Q: The target is a bacterial uridine kinase family protein: TPHPIAADDYFVDRENTPKQPNGDYDFECLEAIDIQKFNDDMCALLAGERVELPTFNFVTGKREYRGNFKQLGPDDILVI
The starting minibinder is: PRKLSNKEAERIADELVKKDPDIPYEEVDRYLKKNGYSAMFLIIMVAIRKALRKLRKGSKRRVYISEDFGKLFQ

Folding the sequences together gives this model.
Amino acid sequence: TPHPIAADDYFVDRENTPKQPNGDYDFECLEAIDIQKFNDDMCALLAGERVELPTFNFVTGKREYRGNFKQLGPDDILVI
Amino acid sequence: PRKLSNKEAERIADELVKKDPDIPYEEVDRYLKKNGYSAMFLIIMVAIRKALRKLRKGSKRRVYISEDFGKLFQ
Repeated sequence: TPHPIAADDYFVDRENTPKQPNGDYDFECLEAIDIQKFNDDMCALLAGERVELPTFNFVTGKREYRGNFKQLGPDDILVI
Repeated sequence: PRKLSNKEAERIADELVKKDPDIPYEEVDRYLKKNGYSAMFLIIMVAIRKALRKLRKGSKRRVYISEDFGKLFQ
């Protein structure tokens, strides 16, 4: 069974997101994404653990936990 | 800044993690900047390779990277 996760759900809160020289947010730099949390969640899922995944709310600019739980079966695929 | 294809990013990430399984993401970021790359997906590919190295022996779980992935960071 394929299980999608979206890397853009791991953006840091907008208030902490660096800006480009033109004033737009820079979503392409290391500081824009909580890469350690993304990696930790991947490791837990691949180990078969039940993980609550974040959702990034683009209206409020905040990462939220909405009870979106995922658990991979022994033959399942994580889709990124 | 230079774009990386998914294949190039996978190859580079594999080499970096094979050489140093604990490579800090700050070092990956410095590699991107030193080589003029603007692509965030190398950092994500490194995270994937780190996770796959921790996968239990005999596990059938896999990671698939969609072809649309790189477009989000282009």

A: Every structure and outcome here comes from computation, not measurement.

Q: Does the A47N mutant weaken or strengthen the binder's association with the target?

A: It is predicted to weaken it. Binder A47, in helix 3, rests against target I35 and makes a backbone hydrogen bond to target N39. Asparagine only packs against N39, and binder Y25 and I43 also lose touch with I35, though binder I44 gains it. The larger, polar side chain probably disturbs a close fit. The starting design remains the template, the best design so far, on which the next mutant is built.

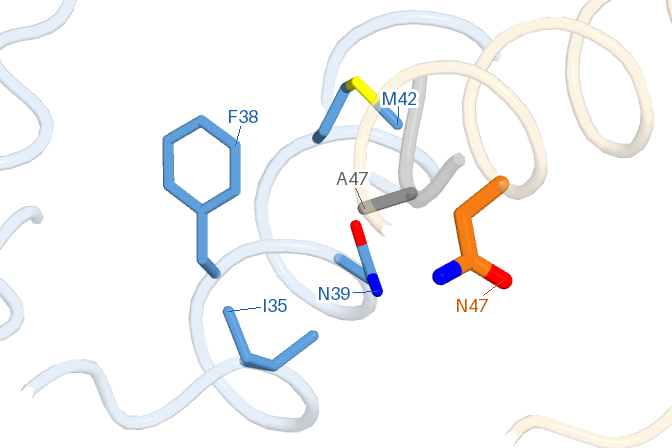
Binder swap A47N, with the old side chain gray, the new one orange, and target I35, F38, N39 and M42 blue. Dashes in these pictures mark polar contacts in a single prediction; the text goes by what most predictions agree on, which may be fewer bonds.

Q: I'm worried A47E+A51N might wreck binding. Should I be?

A: Yes, binding is predicted to worsen. In the template, these helix 3 alanines face target I35 and M42, respectively. The mutant has no reliable pose, so its contacts are unknown, but larger polar groups plausibly suit that hydrophobic surface poorly.

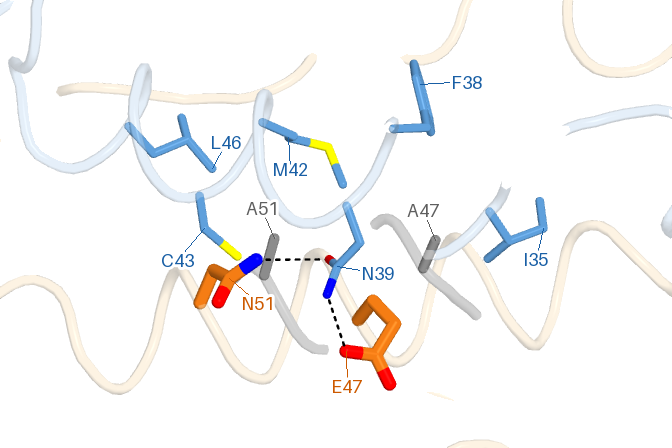
Binder swaps A47E+A51N beside target I35, F38, N39 and M42.

Q: What is the expected affinity change for E26S+S66Y?

A: A large predicted decrease. Binder E26, in helix 2, lies against target L30, while binder S66, in the loop after the strand, hydrogen-bonds to the backbone of target I80. The mutant cannot be placed with confidence, and neither swap can be singled out.

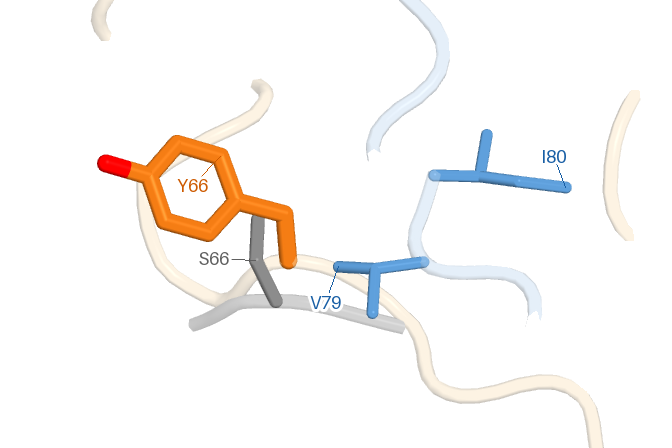
Binder swap S66Y beside target V79 and I80.

Q: How would Y25D+F69M change the binder's engagement with the target?

A: It weakens the modelled engagement. Binder Y25, in helix 2, covers target L30 and I35, and binder F69, in helix 4, meets target I80. Removing both aromatic rings may cost hydrophobic packing, though the mutant's pose is too uncertain to show it.

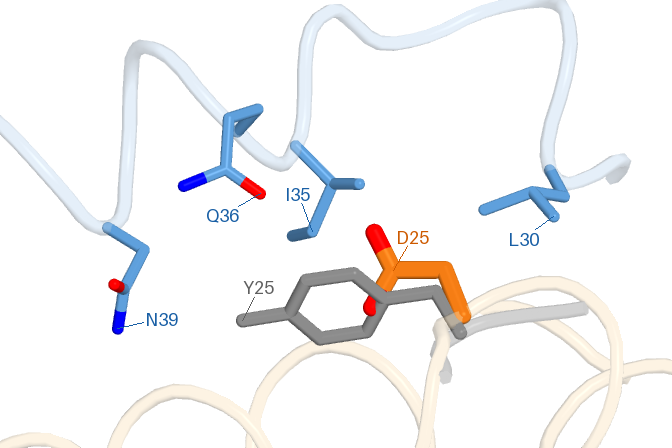
Binder swap Y25D, overlaid on the template's pose, near target L30, I35, Q36 and N39.

Q: Could M40R give the binder a tighter hold on the target?

A: No, the predicted hold is far looser. Binder M40, in helix 3, nestles against target E28, C29 and I33. Arginine might seem a good partner for E28, but no dependable arrangement emerges. This spot probably prefers methionine's flexible, nonpolar chain to a bulky charged group.

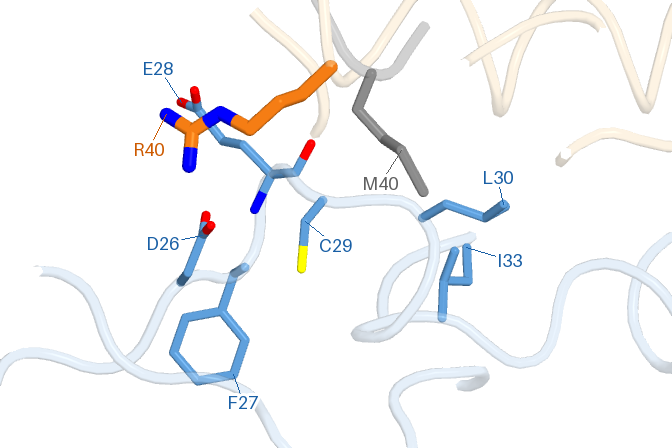
Binder swap M40R, overlaid on the template's pose, near target E28, C29 and I33.

Q: Does S66M+F73N weaken or strengthen the association?

A: Neither, by the prediction, so the template stays. Binder M66 keeps the backbone pairing with target I80, giving up serine's additional hydrogen bond there but gaining contact with target V79, perhaps an even trade. Binder F73, in helix 4, only grazes target F27 and E28, and asparagine makes no lasting contact.

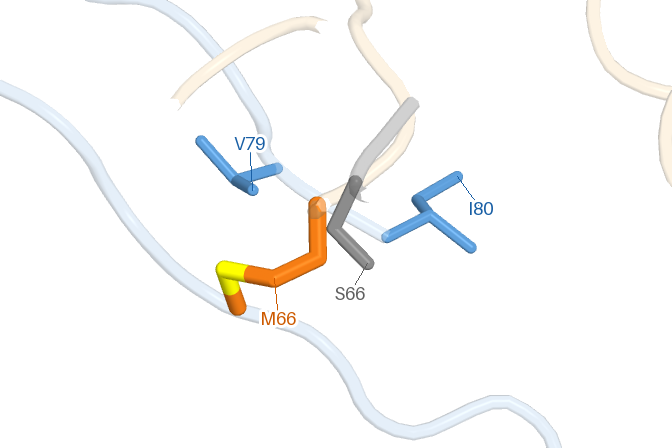
Binder swap S66M beside target V79 and I80.

Q: Should I worry that M40A+Y64I might damage binding?

A: Yes, it is expected to suffer. Alanine removes most of the binder side chain that meets target E28, C29 and I33. Binder Y64, in the strand, pairs its backbone with target L78 and I80 and leans on target V79. Losing methionine is a plausible cause, given M40R, but the swaps come together and the new contacts are unresolved.

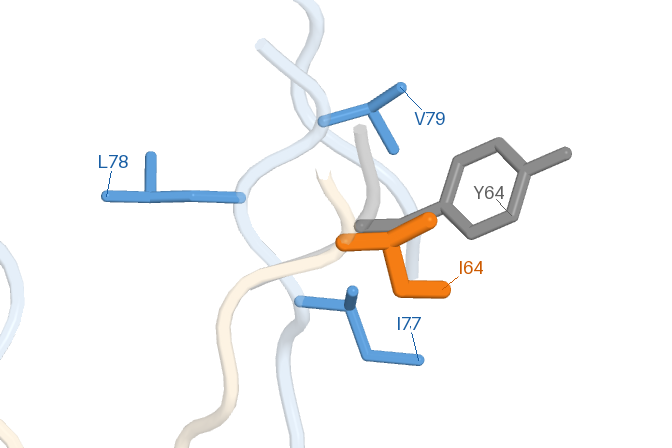
Binder swap Y64I beside target I77, L78 and V79.

Q: What affinity change is expected for R62A+V63S?

A: A steep computed decrease. Both positions lie in the binder's strand, where R62 pairs its backbone with target D76 and L78, and V63 tucks against target L46, L78 and I80. No trustworthy pose results. Serine is polar and favors strands less than valine, so packing and strand pairing may both suffer.

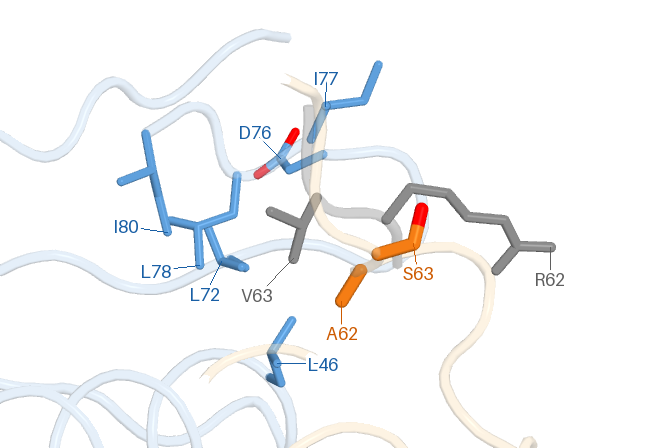
Binder swaps R62A+V63S near target L46, D76, L78 and I80.

Q: How would A51S+R61Y change engagement?

A: It is predicted to weaken it. Binder R61, in the loop before the strand, hydrogen-bonds to the backbone of target L46, L72 and G73, a network tyrosine is unlikely to reproduce. A51S adds a hydroxyl where the binder meets target M42. Either could hurt, and the mutant's placement is uncertain.

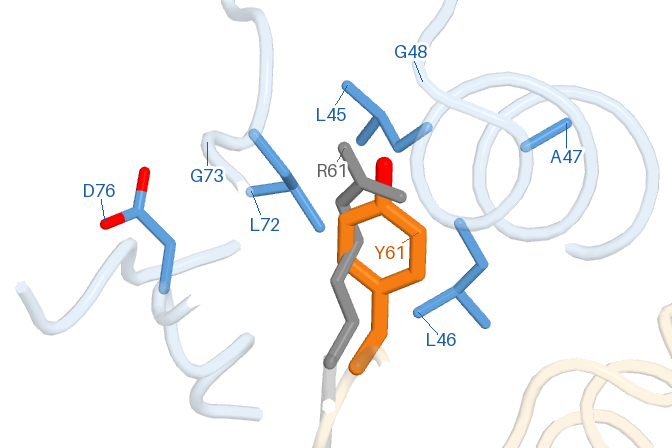
Binder swap R61Y near target L46, L72, G73 and D76.

Q: Could I43L+A47K tighten the hold?

A: No, the modelled hold is much looser. In helix 3, binder I43 sits against target L30 and I35, a turn away from binder A47. Leucine changes the branching, while lysine puts a long, charged chain where a methyl group fits. Crowding seems likely, although there is no reliable pose to confirm it.

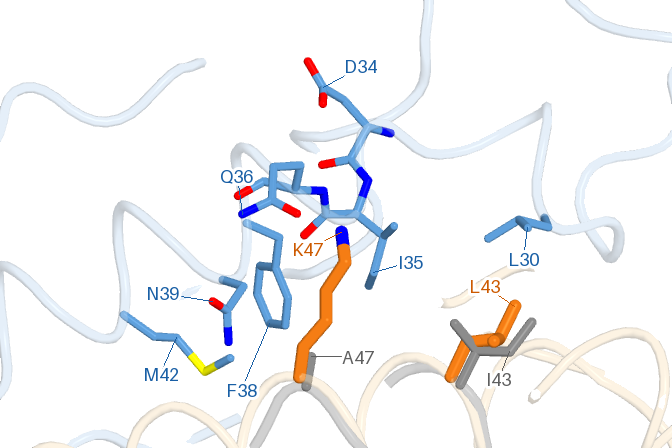
Binder swaps I43L+A47K, overlaid on the template's pose, near target L30, I35, F38 and N39.

Q: Does A47Y weaken or strengthen the association?

A: It greatly weakens the predicted association. Alanine's fit against target I35 and N39 gives way to no clear binding arrangement. Mutants with asparagine, glutamate, lysine or tyrosine at binder position 47 all fare worse despite their different chemistry, which suggests that size is the problem.

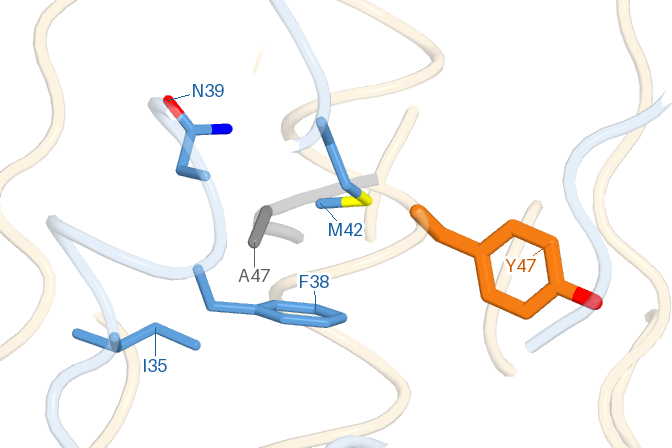
Binder swap A47Y, overlaid on the template's pose, near target I35, F38, N39 and M42.

Q: I'm worried N6V might spoil binding. Should I be?

A: No, it is predicted to enhance it, and this mutant becomes the template. Binder position 6 lies in helix 1, where neither asparagine nor valine touches the target consistently. The contacts do not explain the gain.

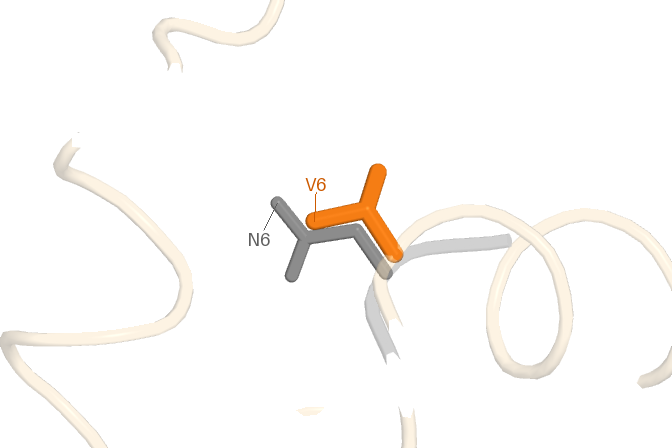
Binder swap N6V, with no target residue close enough to draw.

Q: What is the expected affinity change for Y25V?

A: A large predicted decrease from the N6V template. Binder Y25 spans target L30 and I35, whereas the valine mutant has no convincing pose. Together with Y25D+F69M, this suggests that the ring's reach and breadth matter, and that being hydrophobic is not enough.

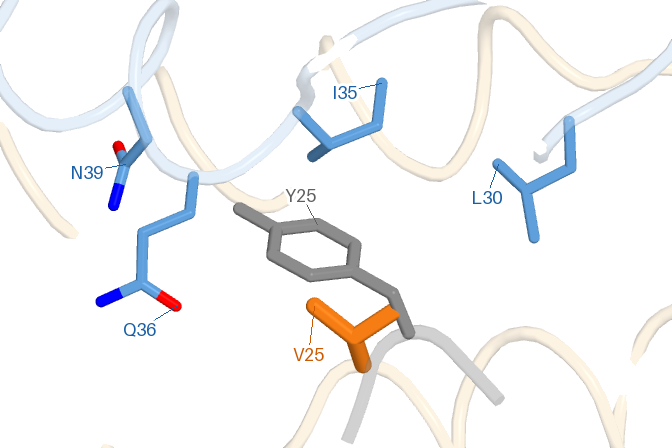
Binder swap Y25V near target L30, I35, Q36 and N39.

Q: How would K50L+Y64E change engagement?

A: It strengthens the computed engagement, so both swaps join N6V in the template. Binder position 50, in helix 3, only brushes target N39 before and after. Binder E64 keeps the backbone pairing with target L78 and I80, while its packing moves from target V79 to I77.

Elsewhere, binder F73 shifts from target A7 to F11, binder E26 and I44 lose contact with target L30 and I33, respectively, and binder D29 comes near the like charge of target E31. These mixed changes give no clear cause, and neither swap can take the credit alone.

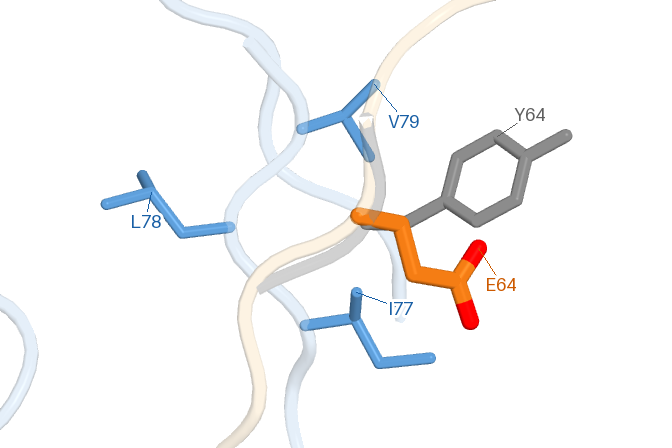
Binder swap Y64E beside target I77, L78 and V79.

Q: Could L50F+L55I give a tighter hold?

A: No, a looser one is predicted, so the template keeps both leucines. Binder F50 still just skims target N39, and binder I55, in the loop after helix 3, meets target L46 as leucine does. A salt bridge even appears between binder K3 and target E28, so the contacts leave the loss unexplained.

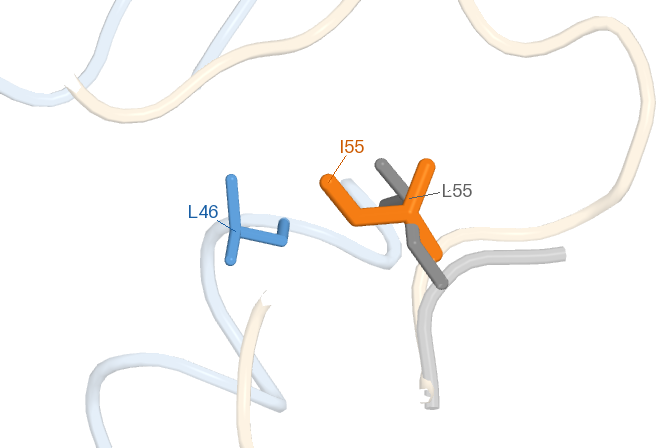
Binder swap L55I beside target L46.

Q: Does D29E+L32A weaken or strengthen the association?

A: It is predicted to strengthen it, and both helix 2 swaps enter the template. Like aspartate, binder E29 rests on target L30 near the like-charged E31, but it adds a hydrogen bond to the L30 backbone, perhaps through its longer reach. Binder position 32 has no persistent target contact either way. Binder E26 regains target L30, and binder S38 and the backbone of binder A39 now hydrogen-bond to target E28. The gain belongs to the pair of swaps.

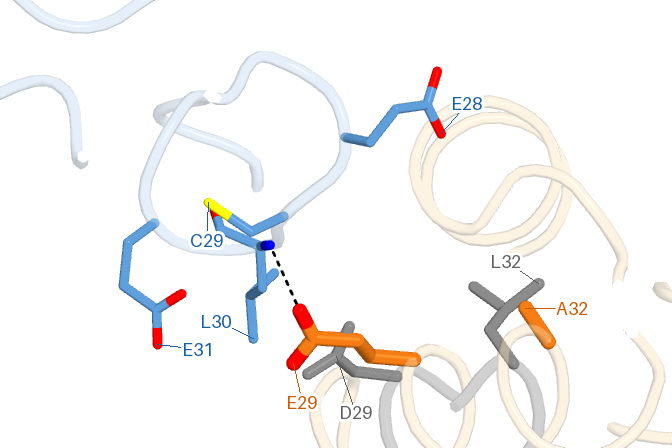
Binder swaps D29E+L32A with target E28, C29, L30 and E31.

Q: Which design is best overall?

A: The one carrying N6V+D29E+L32A+K50L+Y64E. It is predicted to bind far better than the start, with a confidently modelled interface.
Its sequence is: PRKLSVKEAERIADELVKKDPDIPYEEVERYAKKNGYSAMFLIIMVAIRLALRKLRKGSKRRVEISEDFGKLFQ

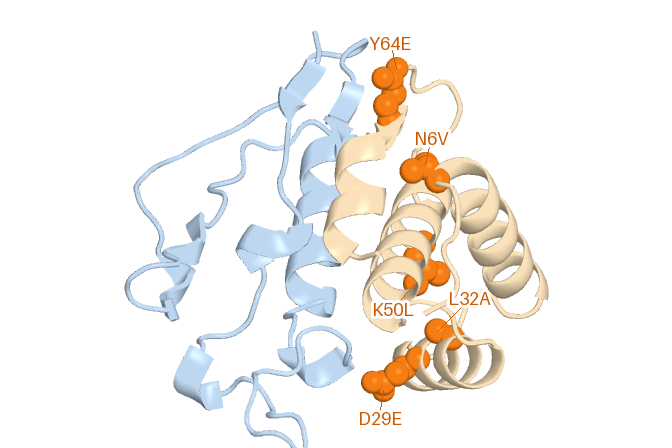
The whole final complex, with the target pale blue, the binder pale orange, and side chains that differ from the start as orange spheres.

Q: What does this target want from a binder?

A: The predictions favor close hydrophobic packing over target L30, I33, I35, F38 and M42. On the binder, that means a broad aromatic ring at 25, methionine at 40 and a very small side chain at 47, the positions where single swaps give the clearest evidence. Binder I43, I44, I48 and A51 complete that surface, though 44 and 48 are never varied.

They also favor a binder strand at 62 to 64 that pairs with the backbone of target D76, L78 and I80. Nonpolar binder V63 packs alongside it, and binder R61 bonds to the target backbone at L46, L72 and G73, although the evidence for both comes from paired swaps. Binder position 64 accepts glutamate, as does 29, where it reaches the backbone of target L30. Binder V6, A32 and L50 belong to the favored design despite having little or no target contact.

The predictions argue against enlarging binder position 47, shrinking 25 or putting arginine at 40. Less directly, they also disfavor polar side chains at 51 and 63 and the loss of arginine at 61.